Antibody replacements against a putative quinol monooxygenase

Our target was a putative quinol monooxygenase from Flavobacteriaceae. The site was a largely helical surface that mixed charged and hydrophobic side chains.

Target sequence: MKVYISAIITSKPEFQDEVREALMDLVKATQQEEACILYDLHQDIDDGNRFLFYEIWEDQEGLDKHNQMPHIKTFQAFSQGKLQVPVMVYKAMKI

Starting antibody Fv: VH: EVKLEESGGGLVQPGRSMKLSCVASGFDFEFFWANWVRQSPEKGLEWIAQITGGGDNAETYYSDSVKGRFTISRDDSKSSVYLQMKNLRSEDMGIYYCTWYGFSKHNWGQGTSVTVSS VL: DVVMTQTPLSLPVSLGDQASISCRSSQSLEARNGVNYLHWYLQKPGQSPKLLIHRASNRVSGVPDRFSGSGSGTDFTLKISRVEAEDLGVYFCSQDLTYPYTFGGGTKLELK

Modelled complex:
């Protein structure tokens, strides 16, 4: 069954540009994963510190593999100290 | 300031081995996704290998021309990346650069020369 | 492998001229998100390559605005609006969308 993810990354203002560039690198790497059906990144118009992911994965196994990939681990390390709040992740079903 | 410094090049006979080093400073080494790129008059710039960040989850990638002969590795405690080159051939001759691109960083080292000659 | 073809191989100029360098790829460099993973480097004599433009059109900090990149898909162009002496050297395009990462053969920008 497909897995639908919505995620919110909120940078500190002084790191907004760095976080945006890192997220673009994350998109590049993630789109190459076999199980990745969709990996769209948007920046909130009203709050430029807020970045929104919409993701579709082939199955839970593919999402589990994604969460162990080097680009995810690299972003997790990079983002320490640069976010206002922890990354918010919502796993959903299509209704 | 970000610095990448290669070392370990020199003269080597065909069929022998050589190990290159790249020492990184001026940024958090955990972000460092290292590439080796070589340059020769015959082939120009040629990507050779990559080792990702991600600690124990780091992955390695190789060009077909070196797969099975070259090994890229990292030692985070020394902020270093290595390229172990085995069974060297004349077509491996060139200047080897350690490079990093991503996360607002775009750096190449100065290069280390590898000469393969009898 | 993605083949990167640069033209011309040599570009003789006078200082102050406009220069235009083409890079064509054998496969699209446009990812699903619309981003083109095509980069431009300059290698000055005796130096390592230095990144000028990333993702087709984005100048690296400190690169003069006389450098501009354009194009998408398989066709890309680097323009220098007014060549200065420090711009002389070999220009390379590269792609890092697909392994193995590949480079163009280079364009030597040199004085007439």
């Amino acid at each position: 069954m497909k897995v639908y993810i919505s995620a919110i990354i909120t940078s500190k203002p002084e790191f907004q540009d760095e976080v945006r560039e890192a997220l673009m690198d994350l998109v590049k790497a993630t789109q190459q994963e076999e199980a990745c059906i969709l990996y769209d990144l948007h920046q909130d118009i009203d709050d430029g510190n807020r970045f929104l992911f919409y993701e579709i994965w082939e199955d839970q196994e593919g999402l589990d593999k994604h969460n162990q990939m080097p680009h995810i681990k690299t972003f997790q390390a990079f983002s320490q100290g640069k976010l206002q709040v922890p990354v918010m992740v919502y796993k959903a079903m299509k209704i | 300031e970000v610095k990448l410094e290669e070392s370990g090049g020199g003269l080597v006979q065909p069929g022998r081995s050589m190990k290159l080093s790249c020492v990184a400073s001026g940024f958090d080494f955990e972000f460092f996704w290292a590439n080796w790129v070589r340059q020769s008059p015959e082939k120009g710039l040629e990507w050779i290998a990559q080792i990702t960040g991600g600690g124990d989850n780091a992955e390695t990638y190789y060009s077909d021309s070196v797969k099975g002969r070259f090994t890229i590795s990292r030692d985070d405690s020394k902020s270093s990346v290595y390229l172990q080159m085995k069974n060297l051939r004349s077509e491996d001759m060139g200047i080897y650069y350690c490079t990093w691109y991503g996360f607002s960083k775009h750096n190449w080292g100065q290069g280390t020369s590898v000469t393969v000659s009898s | 492998d993605v083949v990167m073809t640069q033209t011309p191989l040599s570009l003789p100029v006078s200082l102050g001229d406009q220069a235009s360098i083409s890079c064509r790829s054998s496969q699209s460099l446009e990812a699903r998100n619309g981003v083109n993973y095509l980069h431009w480097y300059l290698q000055k004599p005796g130096q390592s390559p230095k990144l000028l433009i990333h993702r087709a059109s984005n100048r690296v900090s400190g690169v003069p605005d006389r450098f501009s990149g354009s194009g998408s898909g398989t066709d890309f162009t680097l323009k220098i609006s007014r060549v200065e002496a420090e711009d002389l050297g070999v220009y390379f395009c590269s792609q890092d969308l697909t392994y193995p990462y590949t480079f163009g053969g280079g364009t030597k920008l040199e004085l007439k």

Every structure and binding outcome here was computed, and none was measured. Binder residues carry VH or VL, numbered sequentially along each chain, and residues without a prefix belong to the target.

1. We began with VL Asn33Gln in CDR-L1, where the asparagine lay against Val27 and Gln31. The replacement was predicted to be harmless, but brought no gain and was not kept. Glutamine reached Leu41 and hydrogen-bonded to its backbone, apparently an even trade.

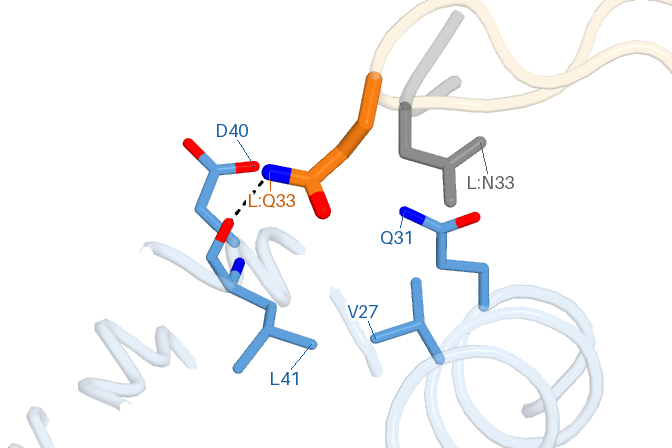
VL Asn33Gln, with the old side chain gray, the new one orange, and target residues Val27, Gln31, Asp40 and Leu41 blue. Throughout, dashed lines are the polar contacts of just the one model drawn; the text goes by what most predictions agree on, which may be fewer bonds.

2. Next came VL Tyr37Trp in the same loop, where tyrosine rested on Lys28. This was predicted to boost binding, giving a new best design so far. Tryptophan covered both Met24 and Lys28, and its broader ring probably suited their long side chains, although contacts with Thr74 and Val27 faded elsewhere.

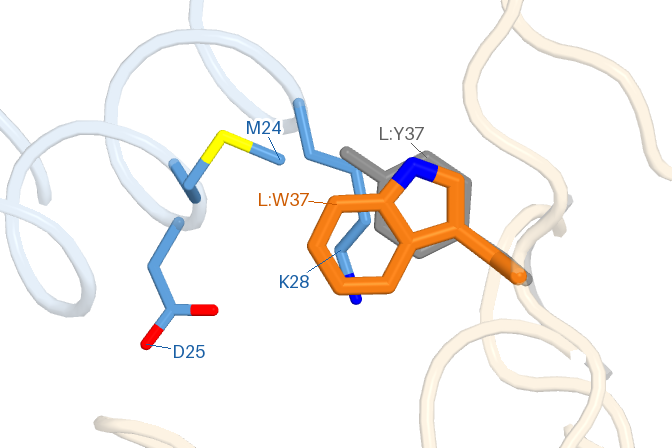
VL Tyr37Trp beside Met24, Asp25 and Lys28.

3. This candidate combined VH Glu30Gly, VH Phe31Lys and VL Leu97His, whose original residues touched Ala77, Phe78 and Lys28, respectively. The set was predicted to be very harmful and was dropped. The antibody could not be placed reliably, so no contacts explained the loss.

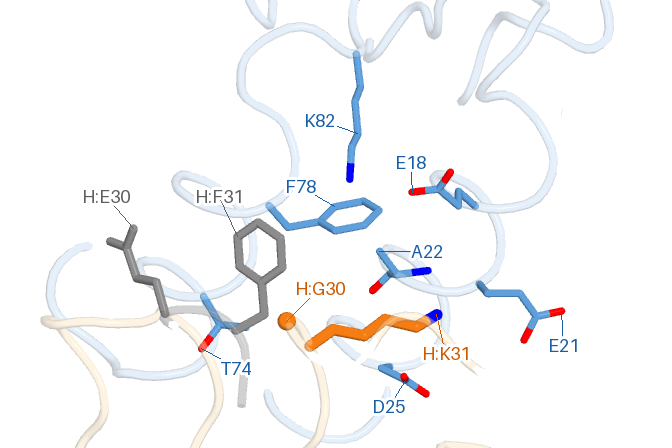
VH Phe31Lys and VH Glu30Gly, with target residues including Asp25, Thr74 and Phe78.

4. In CDR-H3, VH Phe103Tyr altered a ring that met Ala22, Asp25 and Phe78. Predicted binding was essentially unchanged, and phenylalanine stayed. Tyrosine kept those partners and the backbone hydrogen bond to Asp25, suggesting that its hydroxyl added little.

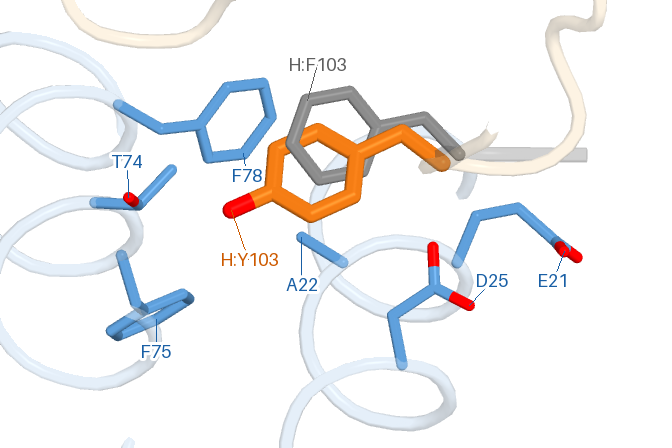
VH Phe103Tyr near Ala22, Asp25 and Phe78.

5. VH Gly54Ala added a methyl group in CDR-H2, where glycine only grazed Pro70, Lys73 and Thr74. It was predicted to diminish binding and was set aside. Alanine pressed against Lys73 and Thr74, while VH Asn57 lost its hydrogen bond to Gln68 and VH Ser104 gained one to Asp25. Perhaps this loop needed glycine's small size or flexibility.

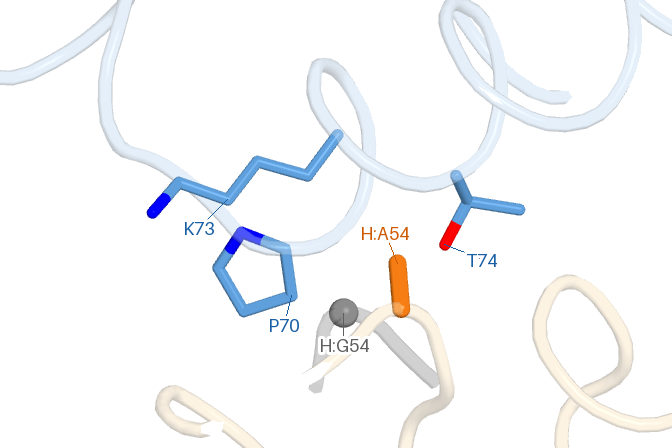
VH Gly54Ala beside Pro70, Lys73 and Thr74.

6. Then came VH Ser104Trp, VL Arg32Ser and VL Asn33Gln together. The old serine touched Glu21, the arginine bonded to the backbones of Gln31 and Cys36, and the asparagine skimmed Val27 and Gln31. The combination was predicted to be helpful and was carried forward. Tryptophan spanned Glu21, Ala22 and Phe78, its backbone bonding to Asp25, while VH Phe103 shifted to His71 and Thr74. VL Ser32 hydrogen-bonded to Gln31, and VL Gln33 to the Leu41 backbone. Fuller coverage of the helices may have helped, but no single replacement could take the credit.

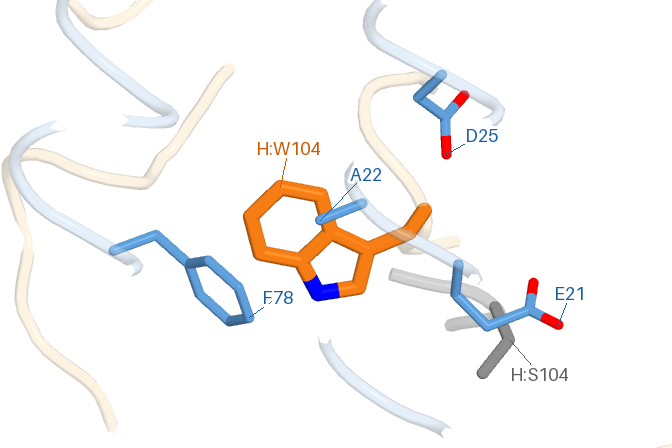
VH Ser104Trp near Glu21, Ala22, Asp25 and Phe78, with the old binder overlaid on the new pose.

7. Another candidate joined VH Gly54Asp, VH Trp104Pro and VL Gln33Met. The glycine brushed Pro70, Lys73 and Thr74, the tryptophan covered Glu21, Ala22 and Phe78, and the glutamine held Leu41. These replacements were predicted to diminish binding sharply, and none was kept. No dependable pose emerged. Proline lacks both the aromatic surface and the backbone hydrogen-bond donor, though either other change could also have mattered.

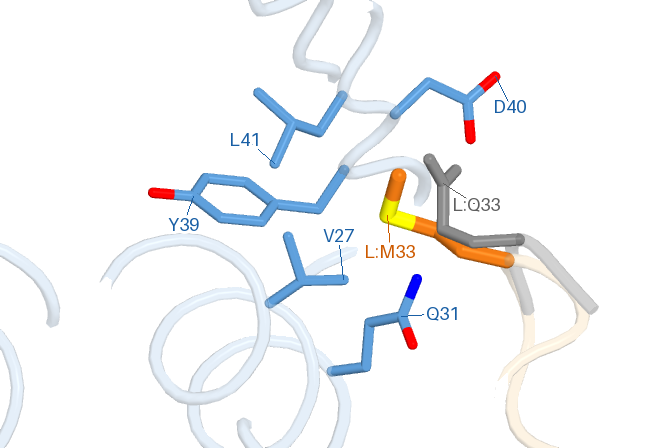
VL Gln33Met near Val27, Gln31 and Leu41, with the variant overlaid on the earlier pose.

8. In CDR-H1, VH Phe31Thr replaced a ring lying against Ala77 and Phe78. It was predicted to boost binding, and this became the best design so far. Threonine retained both partners and added Thr74, while VH Phe103 reached Leu26. The smaller residue may have allowed closer seating, even though VL Asp96 now approached the similarly charged Asp25.

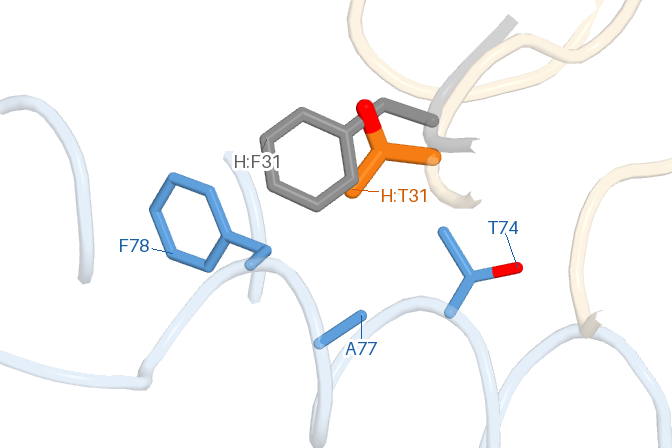
VH Phe31Thr beside Thr74, Ala77 and Phe78.

9. Back in CDR-H3, VH Gly102Asp changed a residue whose backbone hydrogen-bonded to Lys28. This was predicted to be very harmful, so glycine remained. Aspartate found no stable partner, and VH contacts with Lys73, Thr74 and Ala77 were lost. Added bulk, or negative charge near Asp25, plausibly displaced the loop.

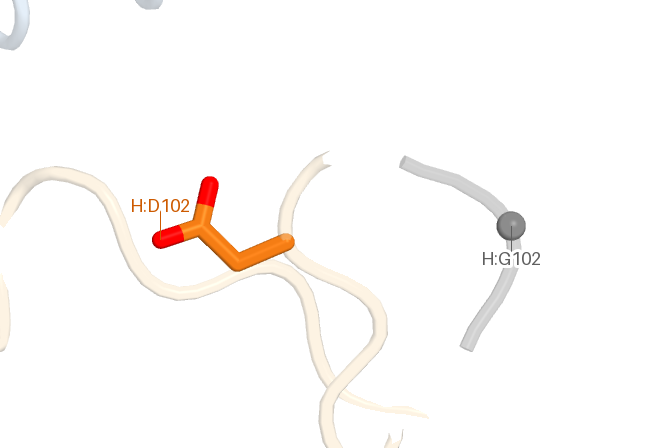
VH Gly102Asp, with the old binder overlaid on the new pose and no target residue drawn.

10. VL Trp37Leu exchanged the ring that by then covered Met24, Asp25 and Lys28. The replacement was predicted to diminish binding greatly and was discarded. Leucine reached only Lys28, and packing against Pro70, Glu21 and Leu41 loosened elsewhere, although VL Arg55 gained a salt bridge to Asp25. A broad ring seemed to matter more than hydrophobicity alone.

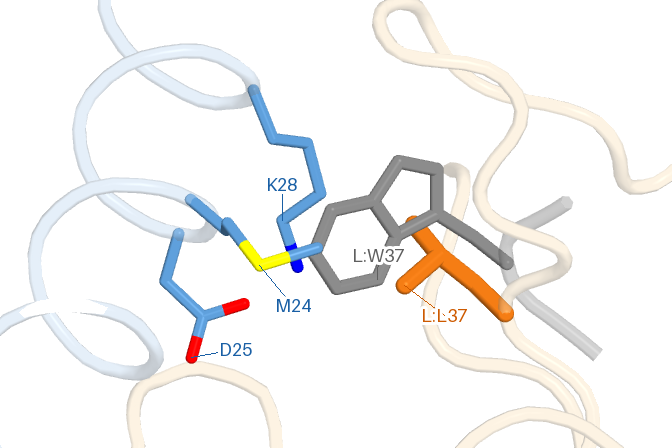
VL Trp37Leu beside Met24, Asp25 and Lys28.

11. With VH Thr52Val, a methyl replaced the hydroxyl of a residue touching Pro70. It was predicted to be harmful, and threonine stayed. Valine still met Pro70, but VH Trp33 no longer did, and CDR-H2 lost hydrogen bonds to Thr74 and Gln68. The hydroxyl may have helped organize the loop.

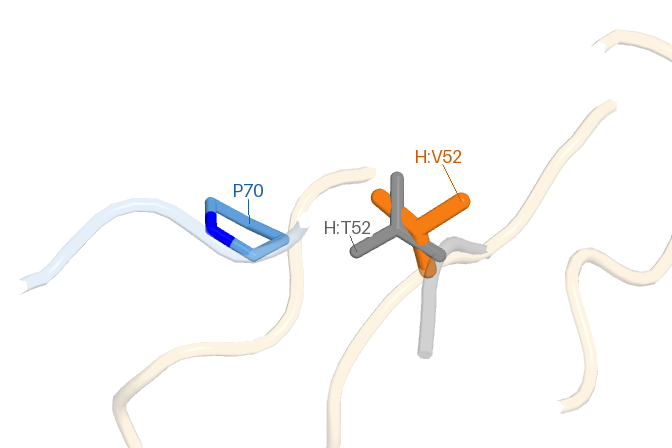
VH Thr52Val beside Pro70.

12. Next, VH Gly102Leu came with VH Trp104Ser and VL Ser32Arg. The glycine bonded to Lys28, the tryptophan covered Glu18, Glu21, Ala22 and Phe78, and the serine bonded to Gln31. Together they were predicted to diminish binding and were not retained. Leucine leaned on Asp25, the new serine bonded to Glu21 and Asp25, and arginine reached the Ile37 backbone. Losing the broad ring and the Lys28 bond may have outweighed these contacts, though the effects were not separable.

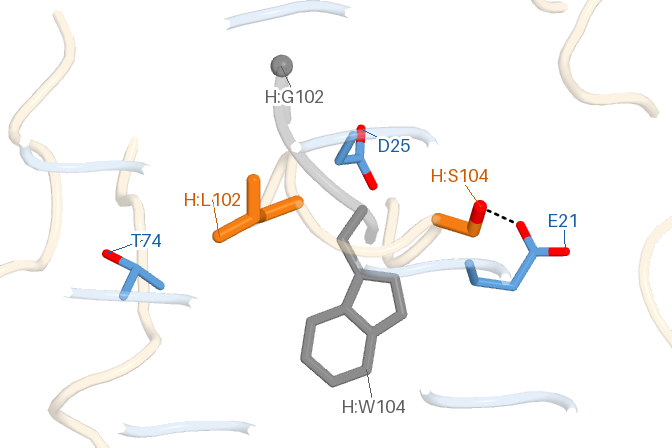
VH Trp104Ser and VH Gly102Leu near Glu21, Asp25 and Thr74, with the old binder overlaid on the new pose.

13. VL Ser32Gln lengthened a side chain that hydrogen-bonded to Gln31. The change was predicted to be harmless, leaving the best design so far in place. Glutamine kept the bond and also lay along Gln31, while VH Thr52 left Pro70. Either neutral polar residue seemed adequate.

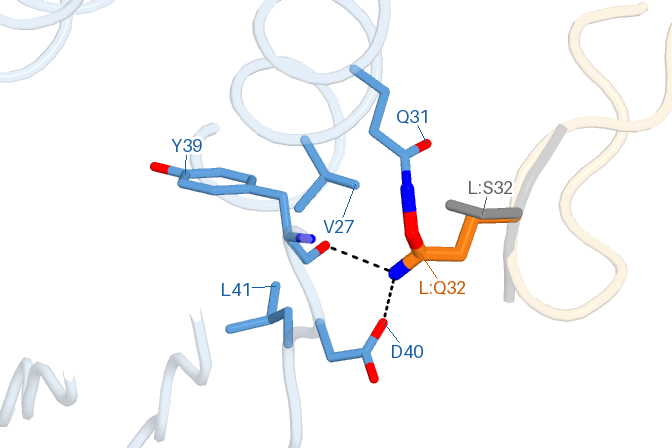
VL Ser32Gln near Val27, Gln31 and Tyr39.

14. In CDR-H2, VH Asn57Arg replaced a residue that bonded to the Gln68 backbone and touched Lys73. Predicted binding hardly moved, so asparagine stayed. Arginine engaged the same partners, perhaps offsetting the contacts that VH Thr31 lost with Thr74 and VH Thr52 with Pro70.

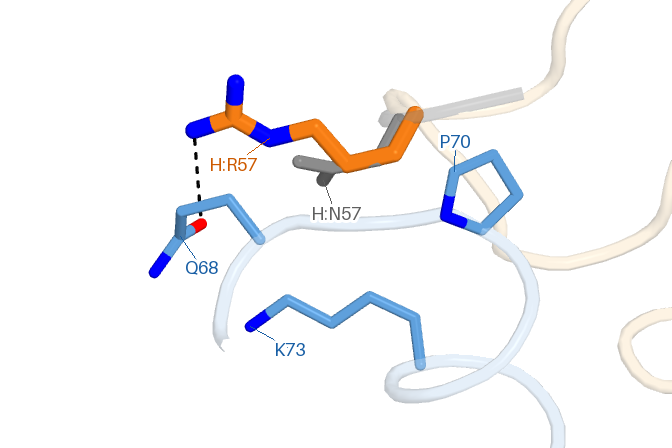
VH Asn57Arg beside Gln68, Pro70 and Lys73.

15. This candidate combined VH Gly54Asp, VH Phe103Val and VL Ser32Lys. The glycine backbone bonded to Thr74, the phenylalanine sat among Asp25, Leu26, Ala29, His71 and Thr74, and the serine bonded to Gln31. The set was predicted to be very harmful and was dropped. Aspartate touched Lys73, valine moved to Ala22 and Phe78, and lysine met Gln31 without bonding. Hydrogen bonds from VH Asn57, VH Gly102 and VH Trp104 vanished, suggesting a wider disturbance with no single identifiable cause.

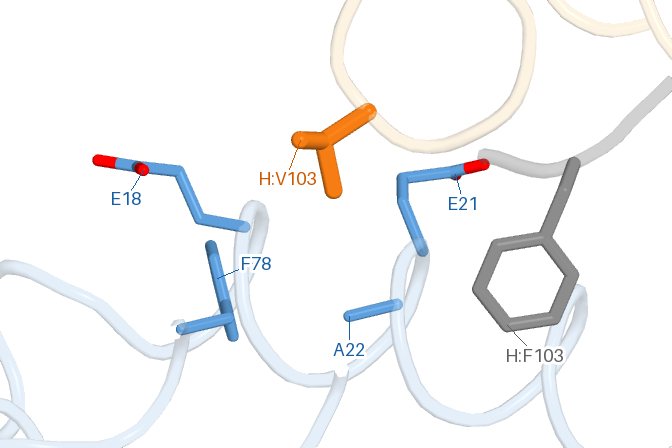
VH Phe103Val near Glu18, Glu21, Ala22 and Phe78, with the old binder overlaid on the new pose.

16. VH Asn57Thr revisited the asparagine that met Lys73 and the Gln68 backbone. It was predicted to be harmless but no improvement, and was not adopted. Threonine gave up the hydrogen bond and rested on Pro70 and Lys73, while VH Thr52 left Pro70. The Gln68 bond therefore appeared dispensable.

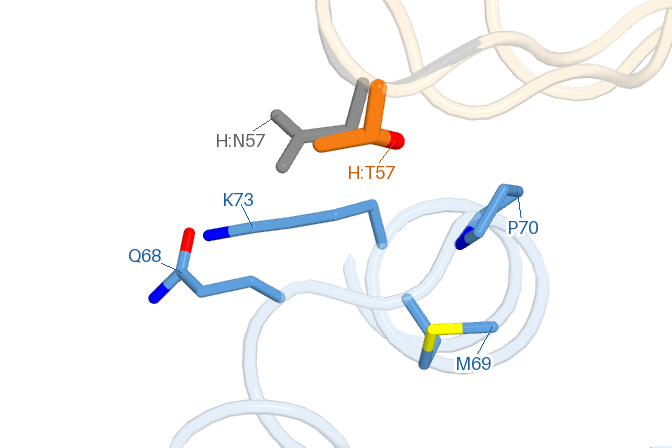
VH Asn57Thr beside Gln68, Met69, Pro70 and Lys73.

The best design overall was candidate 8, carrying VH Phe31Thr, VH Ser104Trp, VL Arg32Ser, VL Asn33Gln and VL Tyr37Trp. It was predicted to bind far better than the start, with a confidently modelled interface.

Final sequence: VH: EVKLEESGGGLVQPGRSMKLSCVASGFDFETFWANWVRQSPEKGLEWIAQITGGGDNAETYYSDSVKGRFTISRDDSKSSVYLQMKNLRSEDMGIYYCTWYGFWKHNWGQGTSVTVSS VL: DVVMTQTPLSLPVSLGDQASISCRSSQSLEASQGVNWLHWYLQKPGQSPKLLIHRASNRVSGVPDRFSGSGSGTDFTLKISRVEAEDLGVYFCSQDLTYPYTFGGGTKLELK

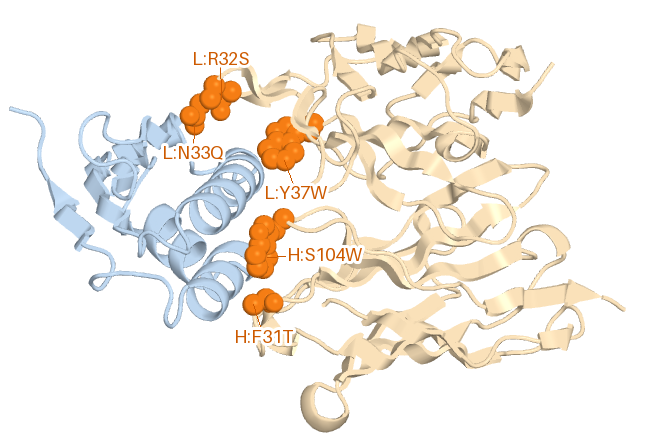
The final complex, with the target pale blue, the binder pale orange, and side chains that differ from the start as orange spheres.

So what did this target want? The predictions favored broad aromatic rings against its helices, most clearly VL Trp37 over Met24, Asp25 and Lys28. VH Phe103 reached Leu26 and His71, and VH Trp104 covered Glu21, Ala22 and Phe78, though support for that tryptophan came only from combined replacements. Beside Ala77, the smaller VH Thr31 was preferred to phenylalanine. VH Trp33 on Pro70 and His71, and salt bridges from VL Arg55 to Glu21 and VL Asp96 to Lys28, also lined the interface but were never varied.

The predictions were more tolerant at the polar contacts, accepting serine or glutamine at VL 32, asparagine or glutamine at VL 33, and asparagine, arginine or threonine at VH 57. They argued against shrinking VL Trp37, removing the hydroxyl of VH Thr52, or adding side chains at VH Gly54 and VH Gly102, where the backbone itself met the target.